Mutating a nanobody against the lasso peptide biosynthesis B2 protein

The nanobody covers a patch of the Rhodococcus lasso peptide biosynthesis B2 protein made of a helix end, several strand segments and adjoining loops, where hydrophobic side chains lie among charged and polar ones. All structures here are computed, and each change in binding reflects how a structure prediction model rates that variant's interface, not a measurement.

Target sequence: MSFQTTFERPNRHVSPGMRLLATVCIALSRLLIRLRVTVLVRVLTFLSRTARAANHWQAERSRDAVVVSSIYCAEQNGCLLRSTSASLLCLVRYRRWPAWVVGVQSREPFAAHAWIEVDKVPVGEAKLIAQFRPLIEVPGRP

Starting nanobody: QVQLVETGGGLVQPGGSLRLSCTASGFNFRDNFMTWYRQAPGKQRELVAVIYVELGKTNYTDSVRGRFTISRDNTKNMVYLQMNSLKPEDTAVYYCNVLGNKSWGQGTQVTVSS

The predicted pose of the binder on its target:
């Protein structure tokens, strides 16, 4: 609660059904993010091949539902859980895949960050992500 | 204990080339992001190039893209920075590190003199 993130909280209503799906996707993502990064990337790549790229609306609503459903996903330190959950939710709810991206900060303090994109544009974190260079990208099918 | 040793710096004319090497030990090399940074006098240290070692994925800061190449040798636990078409603006101390490590080596000086 004491950490204010750089993300704006969603303004939109998130239905109870969407919150339930988000909670399930978050639970699955907690298991997935325990894997080595290489294995996580392979799993997400496999899933991404089953769907075409998401549009911005689908990705934004998926991310919003995840952020509303988990305070940890709303915080900066929760970026891996947030991004993975948003991708899974987008796949389950809309049968579309937003690009899942990991990047590295250009200046100190140097850190990795994970987010989702549509058409190479970050969803929900544009100012923060401008400081990062993408390194791993898992896009949906064209 | 993480150990990183940078070598290969020197004085070179504009348009010249250098190859920097980084020897890494004390951590799981393959599961990590290895980076080259540089610090020019009076400036903040900045990212130059990054590689995720296991998958060989790379990226670069815009000012070096197309001129510098990061690579690795998993059998020797080494990371390289091939620096081509060097410009005076590339003059800096170059550092190798593993992402998240707060300790820095001595670095290696690269000087591009016109």
């Amino acid at each position: 609660m004491s950490f204010q993130t750089t993300f704006e909280r969603p303004n939109r209503h998130v239905s109870p059904g969407m919150r339930l799906l988000a909670t399930v996707c978050i639970a699955l993502s907690r298991l997935l993010i325990r894997l080595r990064v290489t294995v996580l990337v392979r799993v997400l790549t496999f899933l991404s091949r089953t769907a075409r790229a998401a549009n911005h609306w689908q990705a934004e609503r998926s991310r919003d539902a995840v952020v509303v459903s988990s305070i940890y996903c709303a915080e900066q330190n929760g970026c891996l859980l947030r991004s993975t959950s948003a991708s899974l939710l987008c796949l389950v709810r809309y049968r579309r895949w937003p690009a899942w991206v990991v990047g590295v900060q250009s200046r100190e303090p140097f850190a990795a960050h994970a987010w989702i994109e549509v058409d190479k544009v970050p969803v929900g974190e544009a100012k923060l992500i401008a400081q990062f260079r993408p390194l791993i990208e898992v896009p949906g099918r064209p | 204990q993480v150990q990183l040793v940078e070598t290969g710096g020197g004085l070179v004319q504009p348009g010249g080339s250098l190859r920097l090497s980084c020897t890494a030990s004390g951590f799981n090399f393959r599961d990590n992001f290895m980076t080259w940074y540089r610090q020019a006098p009076g400036k903040q240290r900045e990212l130059v190039a990054v590689i995720y070692v296991e998958l060989g994925k790379t990226n670069y800061t815009d000012s070096v893209r197309g001129r510098f190449t990061i690579s690795r040798d998993n059998t020797k636990n080494m990371v390289y920075l091939q620096m081509n078409s060097l410009k005076p603006e590339d003059t800096a101390v170059y550092y190798c590190n593993v992402l998240g490590n707060k300790s820095w080596g001595q670095g290696t000086q690269v000087t591009v003199s016109s």

Residues are numbered sequentially along each chain, not by an antibody scheme. Every mutation is in the binder, and each candidate is built on and compared with the baseline, the best design so far.

1. Q: How do E54N, L55Y and N59L, all in CDR2, fare together? A: The candidate ranks far lower. In the baseline, Glu54 and Leu55 rest against target Thr38, Leu55 also meets target Val41, and Asn59 hydrogen-bonds to the backbone of target Pro134. The mutant cannot be placed reliably, so contacts cannot show which mutation is responsible.

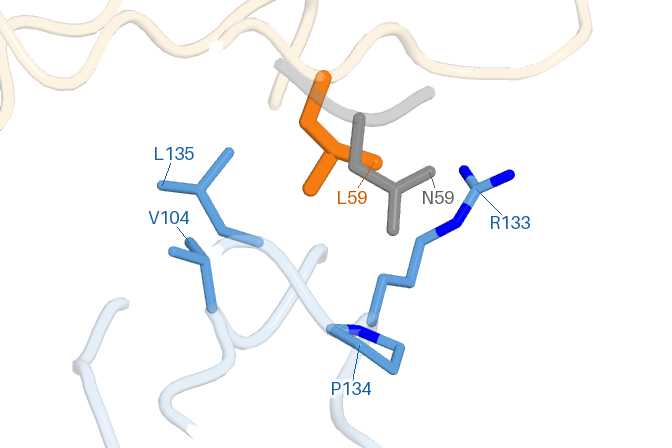
N59L near target Val104, Arg133, Pro134 and Leu135, with the old side chain gray, the new one orange and target residues blue. The close-ups each come from a single predicted structure, whose polar contacts are dashed; the description keeps to bonds found in a majority of the models.

2. Q: What comes of Y52W, E54L and L55W in CDR2? A: They are predicted to impair binding severely. The original Tyr52 lies against target Val37 and Ile136 and hydrogen-bonds to target Thr38. Two tryptophans may crowd this helix end, but the modelled placement is too uncertain to tell.

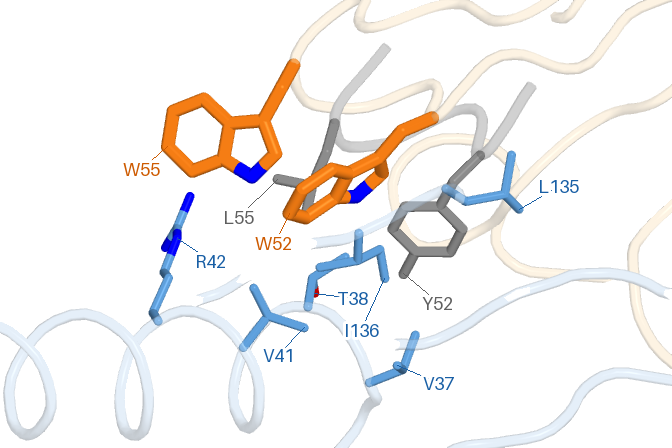
Y52W and L55W beside target Val37, Thr38, Val41 and Ile136.

3. Q: What does V50P do in CDR2? A: It ranks higher and becomes the baseline. Proline touches target Val104 and Leu135, just as valine does. Elsewhere, binder Phe33 and Thr35 gain contact with target Phe110, while Asp62 loses its salt bridge to target Arg133. The rigid ring may help by subtly reseating the binder.

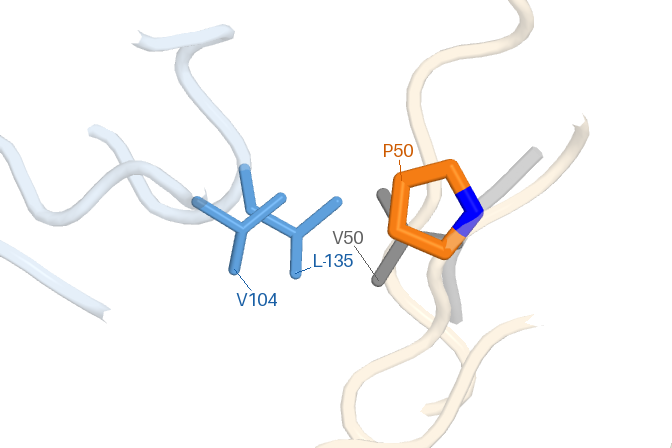
V50P with target Val104 and Leu135.

4. Q: How does F33W in CDR1 perform with Y52F and E54N? A: This candidate comes out far behind in the prediction. Trp33 reaches target Val37 and Val104 but gives up target Phe110 and Ile136. Phe52 lacks tyrosine's hydrogen bonds to target Thr38, though Asn54 makes one. Either aromatic swap could contribute, and neither is isolated.

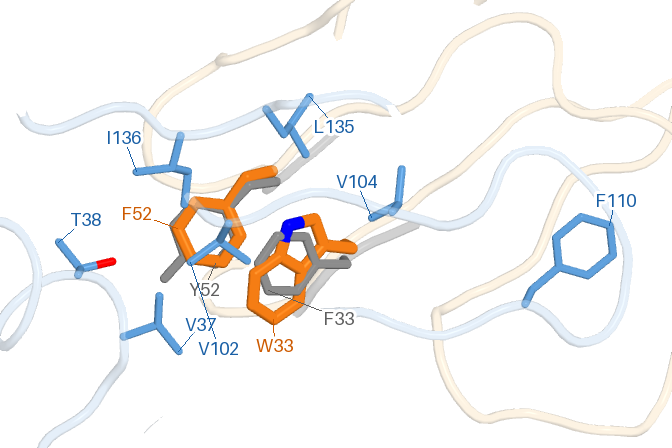
F33W and Y52F among target Val37, Thr38, Val104, Phe110 and Ile136.

5. Q: What about D31F and F33M in CDR1, with I51L in CDR2? A: The design is predicted to bind much more weakly. Phe31 stays against target Arg36 but loses the hydrogen bond to the backbone of target Val37. Met33 retains target Leu135 while leaving target Val102, Phe110 and Ile136. Position 51 hardly participates, so the CDR1 losses are the likelier cause.

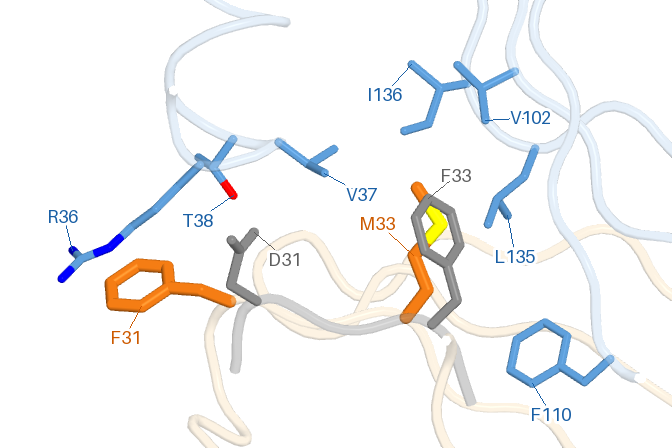
F33M and D31F near target Arg36, Val37, Val102 and Leu135.

6. Q: How does T35K in CDR1 compare? A: It ranks far lower. Lys35 still touches target Phe110 and adds a salt bridge to target Glu108. However, binder Phe33 and Tyr37 lose that phenylalanine, and Leu47 loses its backbone hydrogen bond to target Ser106. The long side chain apparently disrupts more than its charge repays.

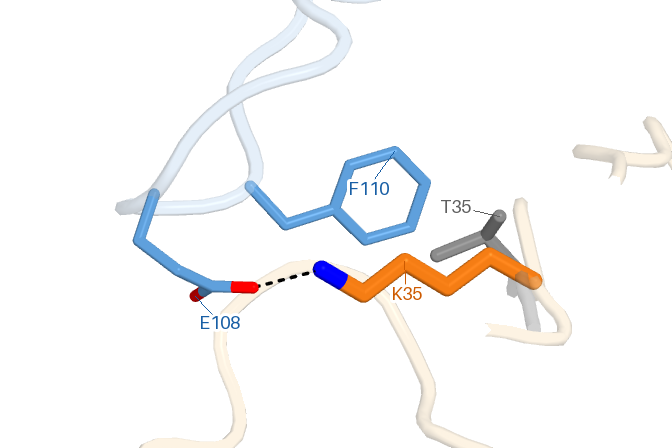
T35K with target Glu108 and Phe110.

7. Q: What follows from Y52G? A: By the model, this candidate is far less likely to bind. Glycine gives up tyrosine's contacts with target Val37, Thr38 and Ile136. The binder shifts, and its Phe33 and Thr35 part from target Phe110, suggesting that the ring at position 52 steadies the wider interface.

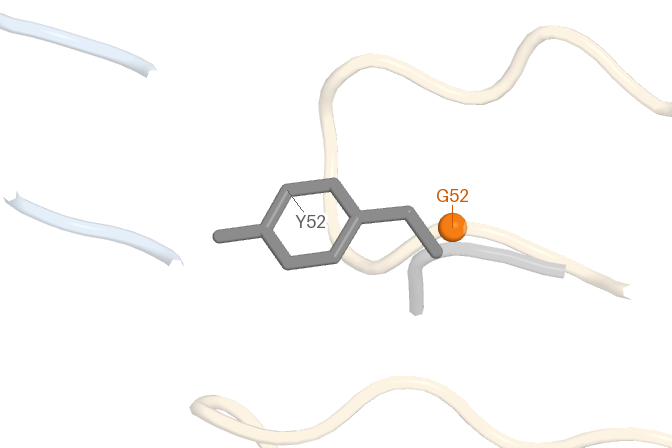
Y52G, with the old binder laid onto the new pose and no target residue near enough to draw.

8. Q: What is the effect of N59M alone? A: It is predicted to impair binding. Asn59 hydrogen-bonds to target Arg133 and the backbone of target Pro134, whereas methionine only leans against target Arg133 and Leu135. Nonpolar contact seems a poor substitute for those bonds.

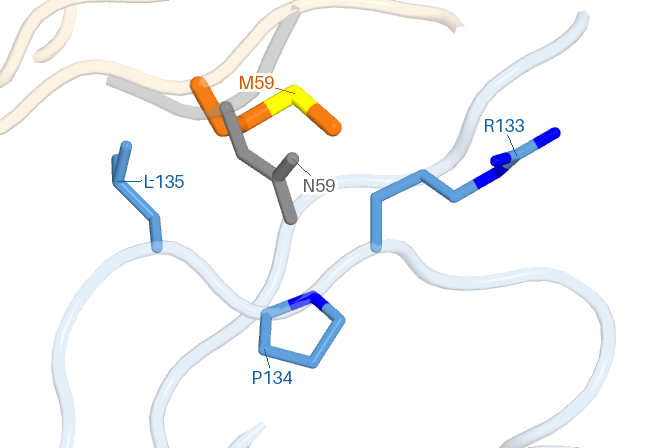
N59M beside target Arg133, Pro134 and Leu135.

9. Q: How does K57L in CDR2 fare? A: The candidate is predicted to bind more tightly and becomes the baseline. Lys57 touches target Leu135 and Ile136, and leucine keeps only the latter. Binder Tyr52 picks up target Leu135, and Asp62 regains its salt bridge to target Arg133. An uncharged side chain plausibly suits this hydrophobic stretch better.

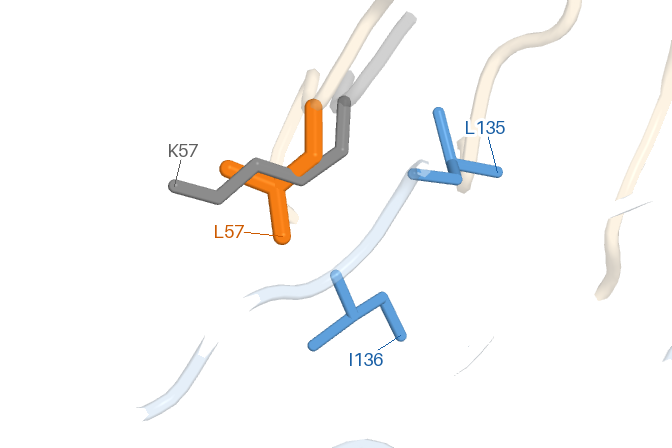
K57L with target Leu135 and Ile136.

10. Q: What does N28D do in CDR1? A: It ranks about level, and the baseline stays. Asn28 only grazes target Arg36, while aspartate forms a salt bridge with it. If this pair is exposed to water, its net benefit may be small.

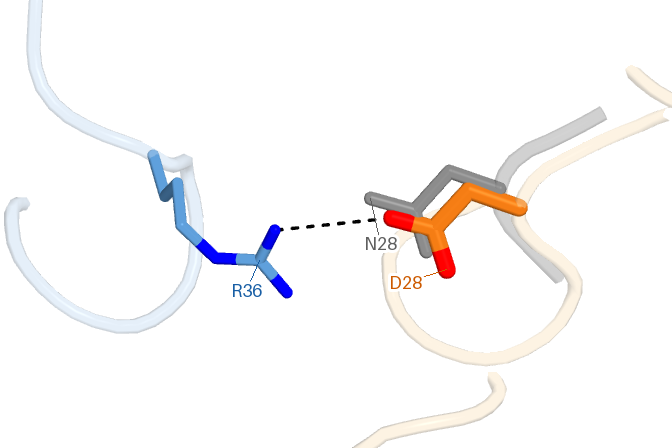
N28D with target Arg36.

11. Q: What does N28S do at the same position? A: Predicted binding is essentially unchanged, so serine is not kept. It makes no lasting contact with the target, which suggests that asparagine's faint touch on target Arg36 contributes little.

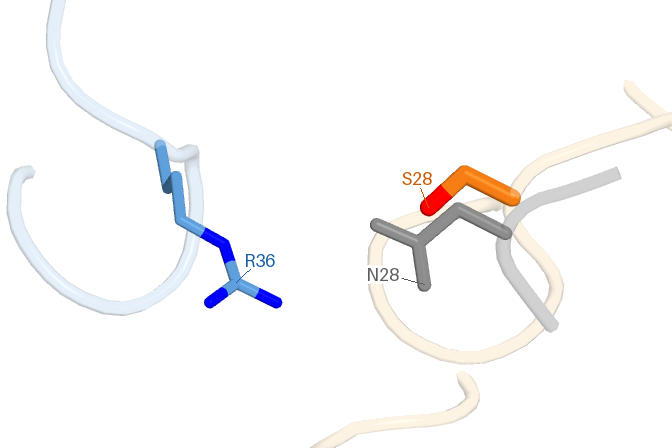
N28S with target Arg36.

12. Q: How does L55Q compare? A: It comes out behind in the prediction. Leu55 brushes target Thr38 and Val41, and glutamine brushes only the valine. Binder Tyr52 also loses its hydrogen bonds to target Thr38, so the cost may arise indirectly, through that neighbor.

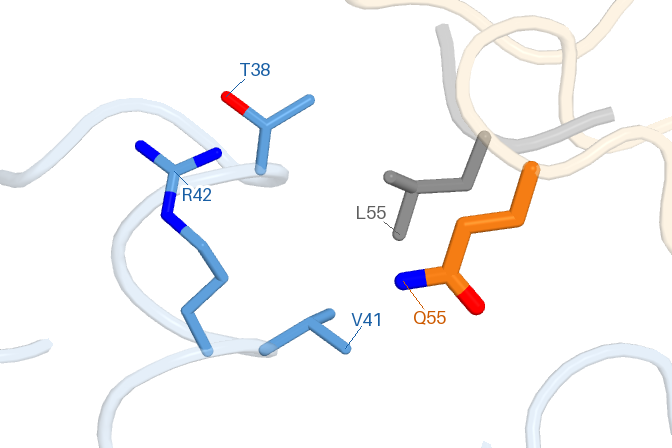
L55Q near target Thr38, Val41 and Arg42.

13. Q: What happens when N28D is combined with N32S and E54D? A: The set is predicted to improve binding, and all three enter the baseline. Asp28 forms a salt bridge with target Arg36, while position 32 stays without stable contact. The shorter Asp54 hydrogen-bonds to target Thr38, which glutamate merely touches, and Leu55 settles against target Val41. N28D alone is neutral, making E54D a plausible contributor, but the credit cannot be divided.

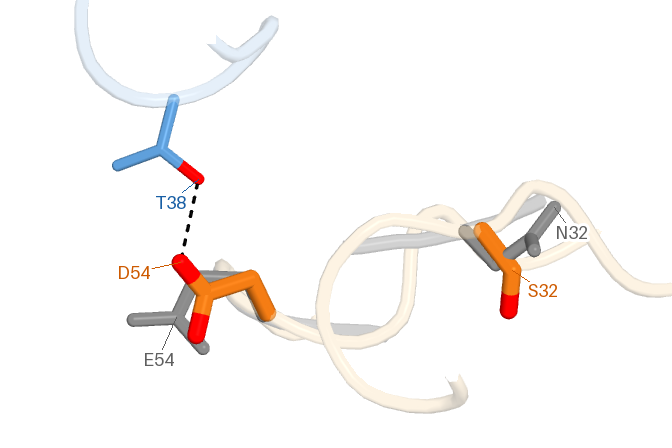
E54D and N32S with target Thr38.

14. Q: What comes of N59Y? A: The candidate ranks lower. Tyrosine lies against target Arg133 and Pro134 without asparagine's hydrogen bond to the proline backbone, and binder Asp62 loses its salt bridge to that arginine. As with methionine, bulk appears not to replace a well-placed amide.

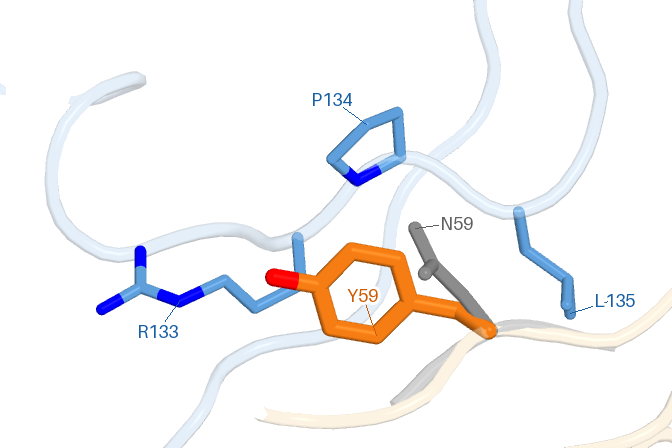
N59Y beside target Arg133, Pro134 and Leu135.

15. Q: How does T35Y perform? A: It is predicted to bind more weakly. Both side chains touch target Phe110, but with tyrosine, binder Leu47 loses target Val104 and its backbone hydrogen bond to target Ser106. Lysine breaks the same bond, suggesting limited room at position 35.

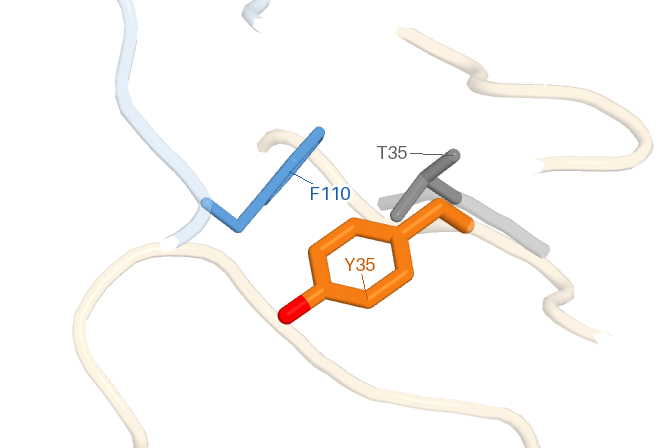
T35Y with target Phe110.

16. Q: What is the result of D28N, Y52D and D54E? A: This design is much less likely to bind, by the model. Asn28 drops the salt bridge to target Arg36, and Glu54 drops the hydrogen bond to target Thr38. Asp52 leaves target Val37 and Thr38, only skimming target Leu135 and Ile136. Trading a ring for a charge on this hydrophobic surface probably hurts, though the reversions may share the cost.

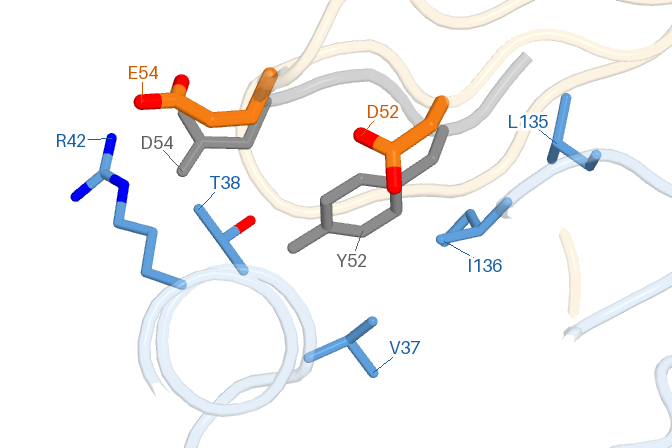
Y52D and D54E near target Val37, Thr38, Leu135 and Ile136.

17. Q: How do Y52W, D54H and T58A fare in CDR2? A: Together they rank far lower. Trp52 spreads onto target Val41 and Leu135, but neither it nor His54 hydrogen-bonds to target Thr38. Binder Leu55 and Leu57 lose their contacts, while position 58 remains marginal. The larger ring may be displacing its neighbors.

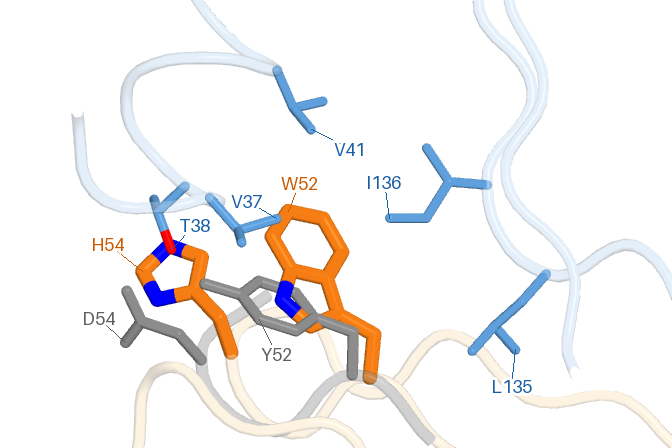
Y52W and D54H among target Val37, Thr38, Val41, Leu135 and Ile136.

18. Q: What about Y52F, D54S and L57M? A: They come out roughly even in the prediction, and the baseline stays. Phe52 loses tyrosine's hydrogen bonds but keeps its other contacts and adds target Leu135. Ser54 and now Asp31 hydrogen-bond to target Thr38, and Met57 retains target Ile136. The tyrosine hydroxyl seems dispensable in this setting, perhaps because other groups compensate.

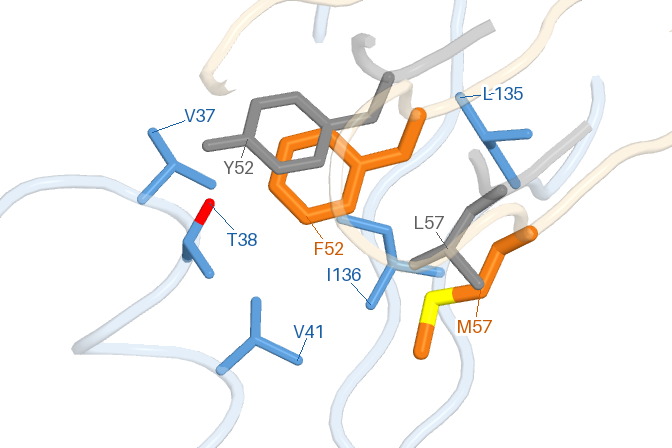
Y52F and L57M near target Val37, Thr38, Leu135 and Ile136.

The best design overall is candidate 13, which carries N28D, N32S, V50P, E54D and K57L and ranks far higher than the start, with a confidently predicted interface.

Final nanobody: QVQLVETGGGLVQPGGSLRLSCTASGFDFRDSFMTWYRQAPGKQRELVAPIYVDLGLTNYTDSVRGRFTISRDNTKNMVYLQMNSLKPEDTAVYYCNVLGNKSWGQGTQVTVSS

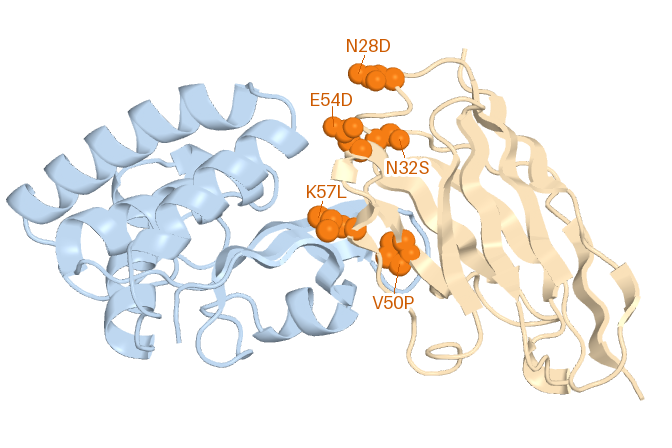
The final complex, with the target pale blue, the binder pale orange and side chains that differ from the start as orange spheres.

The predictions favor a binder that covers target Val37, Val102, Val104, Leu135 and Ile136 with closely fitting hydrophobic groups. Phe33 and Tyr52 supply the rings, with phenylalanine tolerated at 52 in one combination. Pro50 and Leu57 each improve predicted binding as single mutations, and leucine outranks glutamine at 55, beside target Val41.

Around this center, they favor short polar side chains: Asp54 bonding to target Thr38, and Asn59 to the backbone of target Pro134. A small Thr35 appears to leave room for binder Tyr37 against target Phe110, which CDR3 Leu99 also touches, and for the backbone bond from framework Leu47 to target Ser106.

The model disfavors large residues at 35, glycine at 52 and hydrophobic replacements at 59, along with every tested combination that replaces Phe33 or puts tryptophan or aspartate at 52. An added salt bridge to target Arg36 or Glu108 is not enough by itself to improve predicted binding.